The target was an addiction module antitoxin from Alloscardovia, or possibly one domain of it. Its binding site combined an N-terminal loop with helices bearing aromatic, aliphatic and acidic side chains.

Target sequence: MIRKFDASRYLDTPEDVAVYLDEILSMNDSHALVAALRTIARAQGMTQLAKKAGVGRESLYKSLSDNANPSIHTIMKILSALDMTISVTATAHNTQEENSTEHEHQELTYA

The starting design, a 71-residue minibinder: RAKLLRGVDQMIEQAREEPSDPSVFKSNLLALALSLPEDDRRLIRQFIDAGTPYPNALEAAQAFKRMVESQ

Backbone model:
Amino acid sequence: MIRKFDASRYLDTPEDVAVYLDEILSMNDSHALVAALRTIARAQGMTQLAKKAGVGRESLYKSLSDNANPSIHTIMKILSALDMTISVTATAHNTQEENSTEHEHQELTYA
Amino acid sequence: RAKLLRGVDQMIEQAREEPSDPSVFKSNLLALALSLPEDDRRLIRQFIDAGTPYPNALEAAQAFKRMVESQ
Repeated sequence: MIRKFDASRYLDTPEDVAVYLDEILSMNDSHALVAALRTIARAQGMTQLAKKAGVGRESLYKSLSDNANPSIHTIMKILSALDMTISVTATAHNTQEENSTEHEHQELTYA
Repeated sequence: RAKLLRGVDQMIEQAREEPSDPSVFKSNLLALALSLPEDDRRLIRQFIDAGTPYPNALEAAQAFKRMVESQ
């Protein structure tokens, strides 16, 4: 017997939501972001989120529907209503520190 | 590990009943990851970072399950 998956079970705190959205955004996948925001909106209440975001309830429904392509403006309003801020990280470079700066430009020809 | 596989099985069944984009599976997988130990999170990240295209969520979920079971 297999139960259906409910992603909202894992989104209990603002901190959980923030970690989740960070992971989603790292995928660079707009469909994943829309799906994630829809899950969060359903868990918190679509009407309450729309009010806080300063958008019409029907507009929010349409923006988060399966085939929606919401504007970045709309996305930013939703994130602000969730008390979230977008930031970026260059994941391929956060561990580049083979040793700081002592030979920051040419590393292996001497040493 | 059992928790990861239970969640993936739920997602597979859901994808059979309501076909969806692979991004829906990946979105659900990342939500599940919040409750998982580091080794399981690493498998999830490995799958996502590989970026293999799948035609739908069902295919993506089945591929992930095979990867996990091969560990």

Helix 1 of the binder lay against target Arg3, Lys4 and Phe5, while helix 2 ran across target Tyr10, Tyr20, Met27 and their neighbours. All structures here were computed, and every verdict on binding came from a prediction about the interface, not a measurement.

The first step put proline in place of Glu17 and glutamate in place of Ser27, giving a much poorer predicted binder than the start. Position 17, in helix 1, lost its salt bridge to target Lys4. In helix 2, Glu27 rested against target Ile24 without the hydrogen bonds serine had made to Tyr20. Either loss could have mattered.

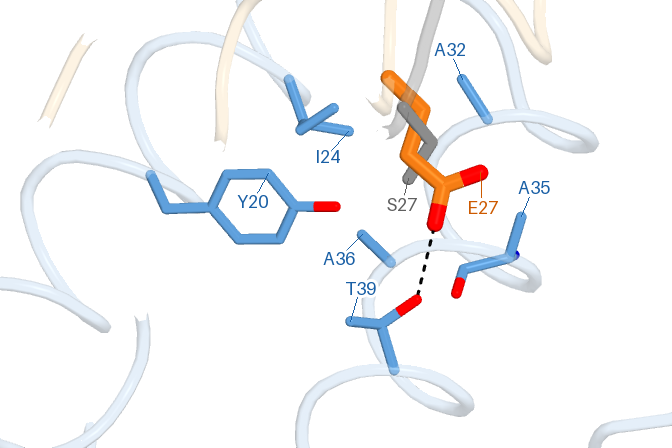
Glutamate (orange) in place of Ser27 (gray), with target residues including Tyr20, Ile24 and Ala36 in blue. The close-ups each come from a single predicted structure, whose polar contacts are dashed; the text counts only contacts that most of the models share.

Next came isoleucine in place of Gly7 and Ser35, and tyrosine in place of Ser23 and Ser27. This was also a far poorer predicted binder, and it could not be placed reliably on the target. Ser23 and Ser27 had hydrogen-bonded to target Asp29 and Tyr20 respectively, in spaces perhaps too tight for aromatic rings.

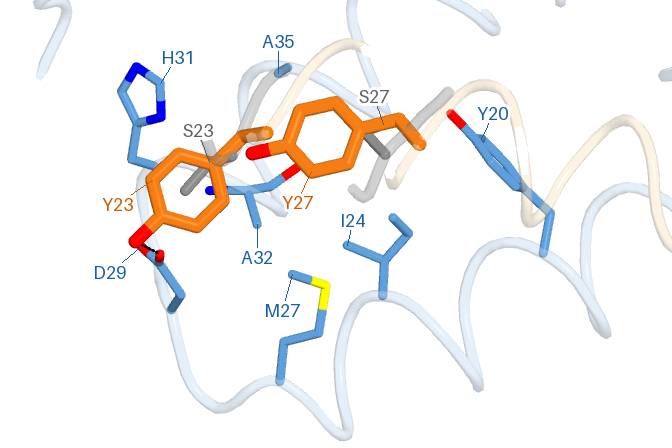
Tyrosine in place of Ser27 and Ser23, near target Tyr20, Asp29 and His31.

Aspartate in place of Glu17, with phenylalanine in place of Leu32, made a better predicted binder. Asp17 gave up the salt bridge to target Lys4 and only grazed Ile2. Phe32, in helix 2, met target Phe5 and Tyr10 as leucine had, and binder Gln14 and Asn28 gained packing against target Phe5 and Ala7 respectively. An aromatic ring plausibly suited those aromatic neighbours, though neither mutation was tested alone. Both were carried forward in the current lead.

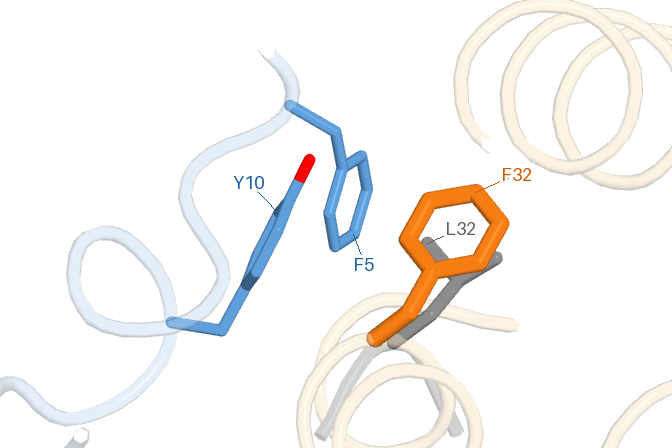
Phenylalanine in place of Leu32, beside target Phe5 and Tyr10.

That lead received glutamate in place of Met11, arginine in place of Glu18, threonine in place of Ser27 and asparagine in place of Leu30. A much poorer predicted binder resulted, with no dependable position. Met11 had touched target Phe5, and Leu30 had covered target Tyr20, Glu23, Ile24 and Met27, so polar replacements may have spoiled both largely hydrophobic patches.

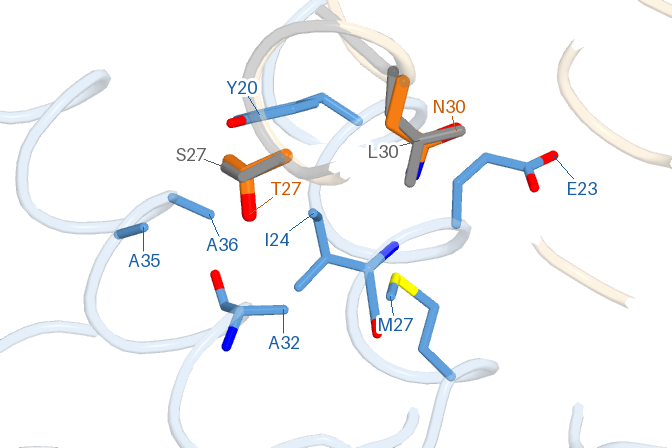
Threonine in place of Ser27 and asparagine in place of Leu30, laid onto the earlier pose near target Tyr20 and Ile24.

With arginine in place of Gln14 and leucine in place of Asn28, the design was a far poorer predicted binder. Gln14 had packed against target Phe5 and hydrogen-bonded to its backbone, whereas arginine sat near target Arg38 and Arg42, which probably repelled it. Leu28 kept target Phe5 but lost Ala7. A new salt bridge from binder Asp17 to target Lys4 did not compensate.

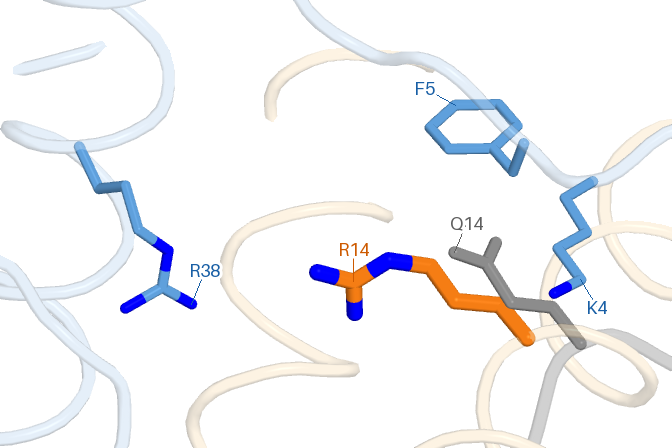
Arginine in place of Gln14, with target Lys4, Phe5 and Arg38.

A step within helix 2 put asparagine in place of Ser27 and Leu34, glutamine in place of Asn28 and alanine in place of Ser35. It yielded a much poorer predicted binder whose placement was uncertain. Possible causes included disturbing the hydrogen bonds of Ser27 and removing the leucine that had lain against target Asp16 and Val19.

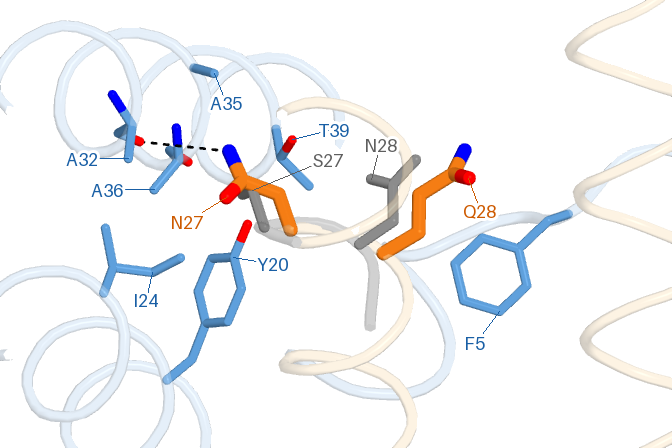
Asparagine in place of Ser27 and glutamine in place of Asn28, near target Phe5 and Tyr20.

Histidine in place of Ala31 and valine in place of Ile48 produced a far poorer predicted binder, again without a trustworthy model of the complex. The binder's alanine had nestled against target Ala7 and Tyr20, where a ring may not have fitted. Shortening Ile48, in helix 3, could also have cost its contact with target Met27.

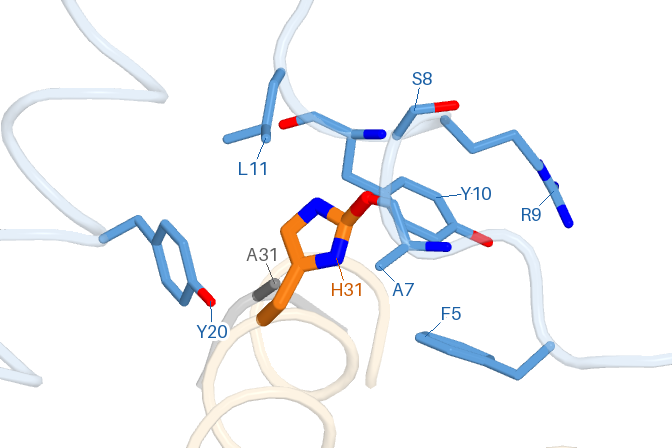
Histidine in place of binder Ala31, among target Ala7, Tyr10 and Tyr20.

Tyrosine in place of both Glu18 and Leu34 made for a much poorer predicted binder. Position 18, in a loop, went from brushing target Lys4 to having no lasting contact. Tyr34 kept target Val19 and hydrogen-bonded to Glu23 but left Asp16. Binder Ser27 also lost a hydrogen bond to target Tyr20, suggesting that helix 2 had shifted.

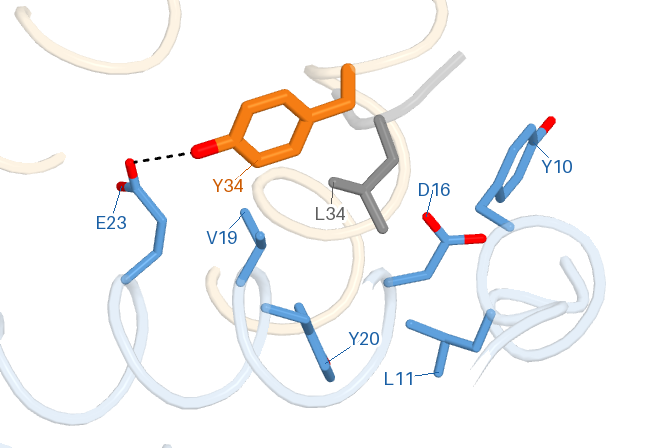
Tyrosine in place of Leu34, near target Asp16, Val19 and Glu23.

The following step combined valine in place of Gln14, glutamate in place of Asp17, tryptophan in place of Leu30 and serine in place of Asp39. This was a better predicted binder. Val14 packed against target Lys4 and Phe5, giving up glutamine's hydrogen bond, and Glu17 restored the salt bridge to Lys4. Trp30 covered target Tyr20, Glu23, Ile24 and Met27 like the leucine before it, perhaps more fully with its broad ring. Position 39, in helix 3, had no steady contact either way. The credit could not be divided, and all four mutations passed into the current lead.

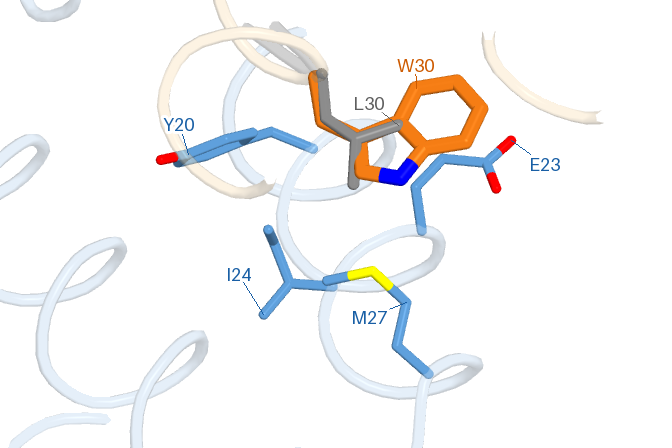
Tryptophan in place of Leu30, with target Tyr20, Glu23, Ile24 and Met27.

Leucine in place of Trp30 and Phe32, together with alanine in place of Ser35 and Ser70, gave a far poorer predicted binder than this new lead. Positions 30, 32 and 35 kept their partners and position 70 still had none, although binder Val14 lost target Phe5. The contacts explained little of so large a drop; the smaller side chains may have covered the same surfaces less well.

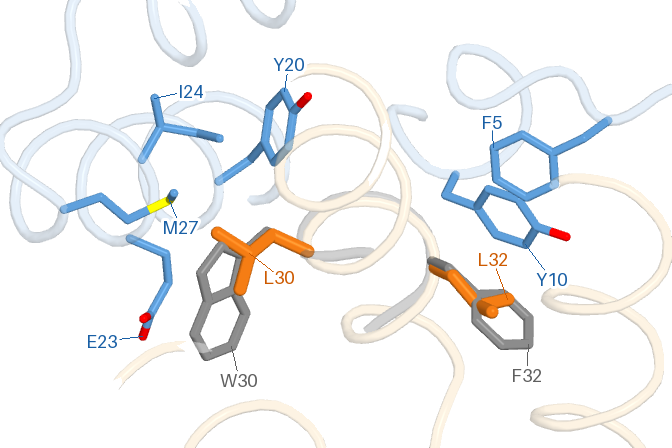
Leucine in place of Trp30 and Phe32, near target Phe5, Tyr10, Tyr20 and Met27.

Pairing tyrosine in place of Ser23 with asparagine in place of Arg45 led to a much poorer predicted binder, with no reliable docking arrangement. Ser23 had bonded to target Asp29 while tucked against His31 and Ala32. Arg45, in helix 3, had formed a salt bridge with target Glu23, which neutral asparagine could not reproduce. Crowding, the lost charge or both may have been responsible.

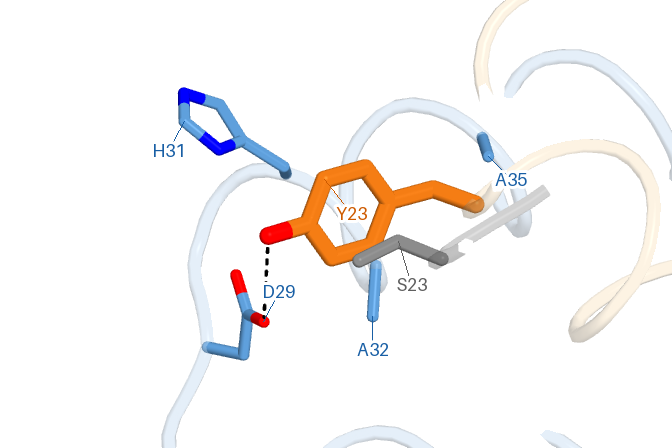
Tyrosine in place of Ser23, beside target Asp29, His31 and Ala32.

The variant with alanine in place of Ser27 and glutamine in place of Phe32 was a far poorer predicted binder. Lacking a hydroxyl, Ala27 kept only the backbone hydrogen bond to target Tyr20, losing serine's side-chain bonds to that tyrosine and to the backbone of target Ala36. Gln32 still reached target Phe5 and Tyr10, but a polar amide was probably a worse match for those rings.

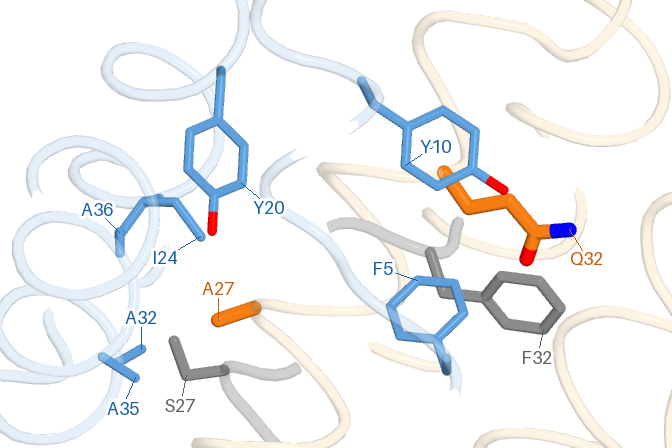
Alanine in place of Ser27 and glutamine in place of Phe32, with target Phe5, Tyr10, Tyr20 and Ala36.

Another step brought glutamate in place of Gln10, alanine in place of Ser23, arginine in place of Lys26 and proline in place of Phe32. It was a much poorer predicted binder. Glu10 lost target Ile2, Ala23 lost target Asp29 and Ala32, and Arg26 traded packing against target Met27 for a salt bridge with Asp29. Pro32 kept its partners, but proline tends to distort helices, which might explain why binder Ser27 lost its side-chain hydrogen bonds.

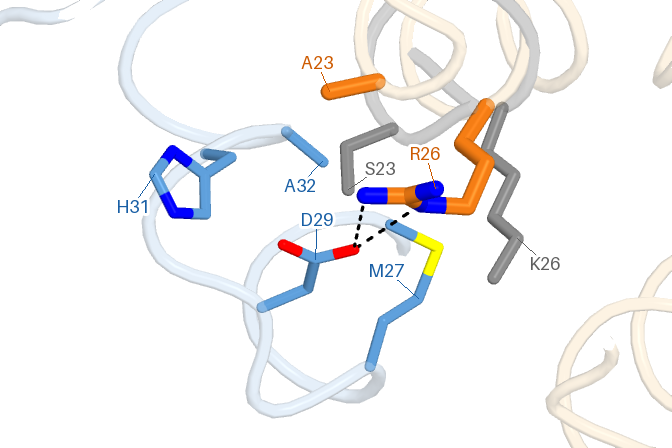
Alanine in place of Ser23 and arginine in place of Lys26, near target Met27 and Asp29.

Glutamate in place of Gln10, this time with isoleucine in place of Trp30, gave a poorer predicted binder. Glu10 again held target Phe5 but let go of Ile2. Ile30 touched the same residues as tryptophan, presumably over less surface, and either change could account for the decline.

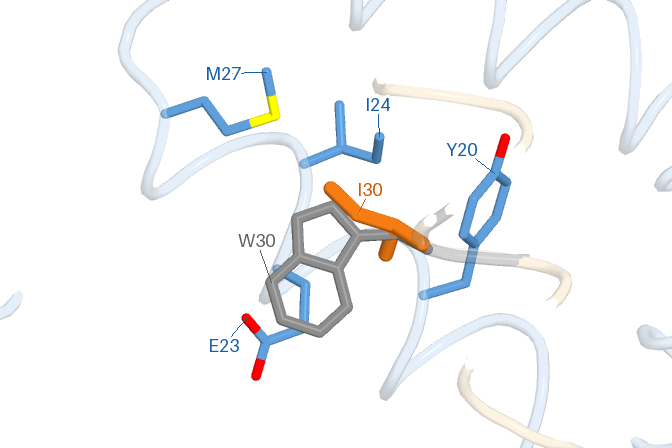
Isoleucine in place of Trp30, with target Tyr20, Glu23, Ile24 and Met27.

Alanine in place of Met11, isoleucine in place of Val14, glycine in place of Asp21 and valine in place of Ser23 made a far poorer predicted binder, whose position on the target was unclear. Met11 and Val14 had both lain against target Phe5, while Asp21, in a loop, had only brushed target His31. Alanine may have left a gap beside Phe5, and valine could not supply the hydrogen bond from Ser23 to target Asp29.

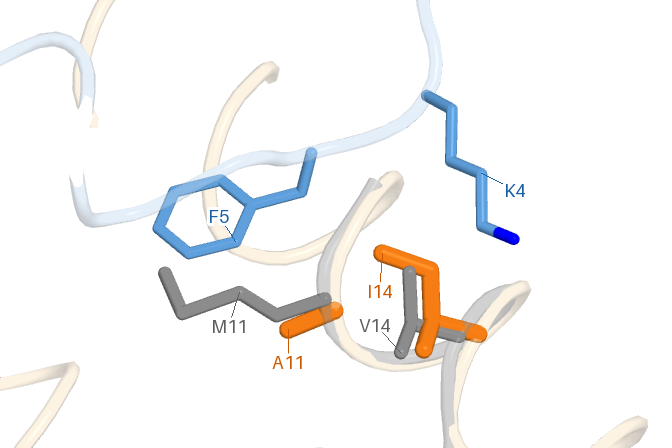
Isoleucine in place of Val14 and alanine in place of Met11, laid onto the earlier pose beside target Lys4 and Phe5.

Then came alanine in place of Trp30, lysine in place of Ala33, glutamate in place of Gln62 and asparagine in place of Gln71. The outcome was a poorer predicted binder. Of tryptophan's partners, Ala30 reached only target Tyr20. Lys33 formed a salt bridge with target Glu23 as binder Arg45 lost its own, and binder Lys26 paired with target Asp29. These new pairs may have partly offset the lost packing. Positions 62 and 71 stayed out of steady contact.

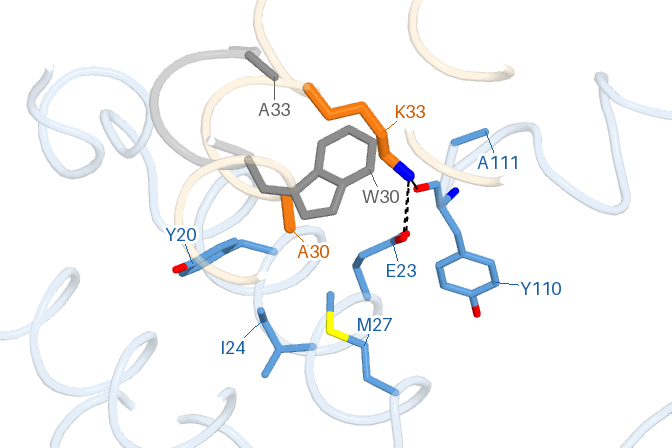
Alanine in place of Trp30 and lysine in place of Ala33, near target Tyr20, Glu23 and Met27.

Leucine in place of Asp21, threonine in place of Ser27, glutamine in place of Ala31 and glutamate in place of Phe32 yielded a much poorer predicted binder that could not be positioned with confidence. The larger side chains at 27 and 31 may have crowded target Tyr20, and a charge at 32 probably suited target Phe5 and Tyr10 badly.

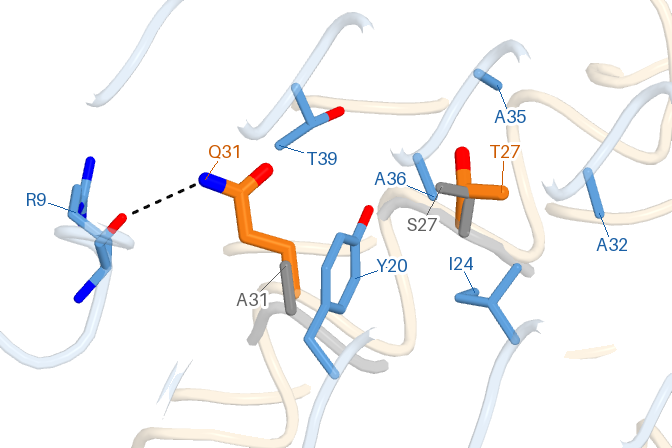
Threonine in place of Ser27 and glutamine in place of Ala31, near target Tyr20, Ile24 and Ala36.

The best design overall, a far better predicted binder than the start, carried valine in place of Gln14, tryptophan in place of Leu30, phenylalanine in place of Leu32 and serine in place of Asp39.

Its sequence: RAKLLRGVDQMIEVAREEPSDPSVFKSNLWAFALSLPESDRRLIRQFIDAGTPYPNALEAAQAFKRMVESQ

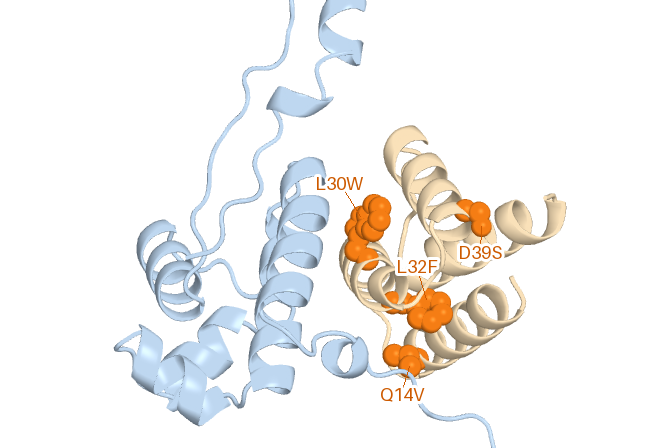
The final complex, with the target pale blue, the binder pale orange and the side chains that differ from the start as orange spheres.

Although no mutation was tested alone, the predictions favored an interface carried by binder helix 2, with tryptophan at 30 over target Tyr20, Ile24 and Met27, and phenylalanine at 32 against target Phe5 and Tyr10. Around those rings they preferred small, hydrogen-bonding serines at 23 and 27, alanine at 31 and leucine at 34. Support came from hydrophobic Met11 and Val14 on target Phe5, and from Glu17 and Arg45 pairing with target Lys4 and Glu23 respectively. The predictions argued against added bulk at binder positions 23, 27 and 31, polar residues at 30 and 32, proline within the contacting helices, and positive charge at 14.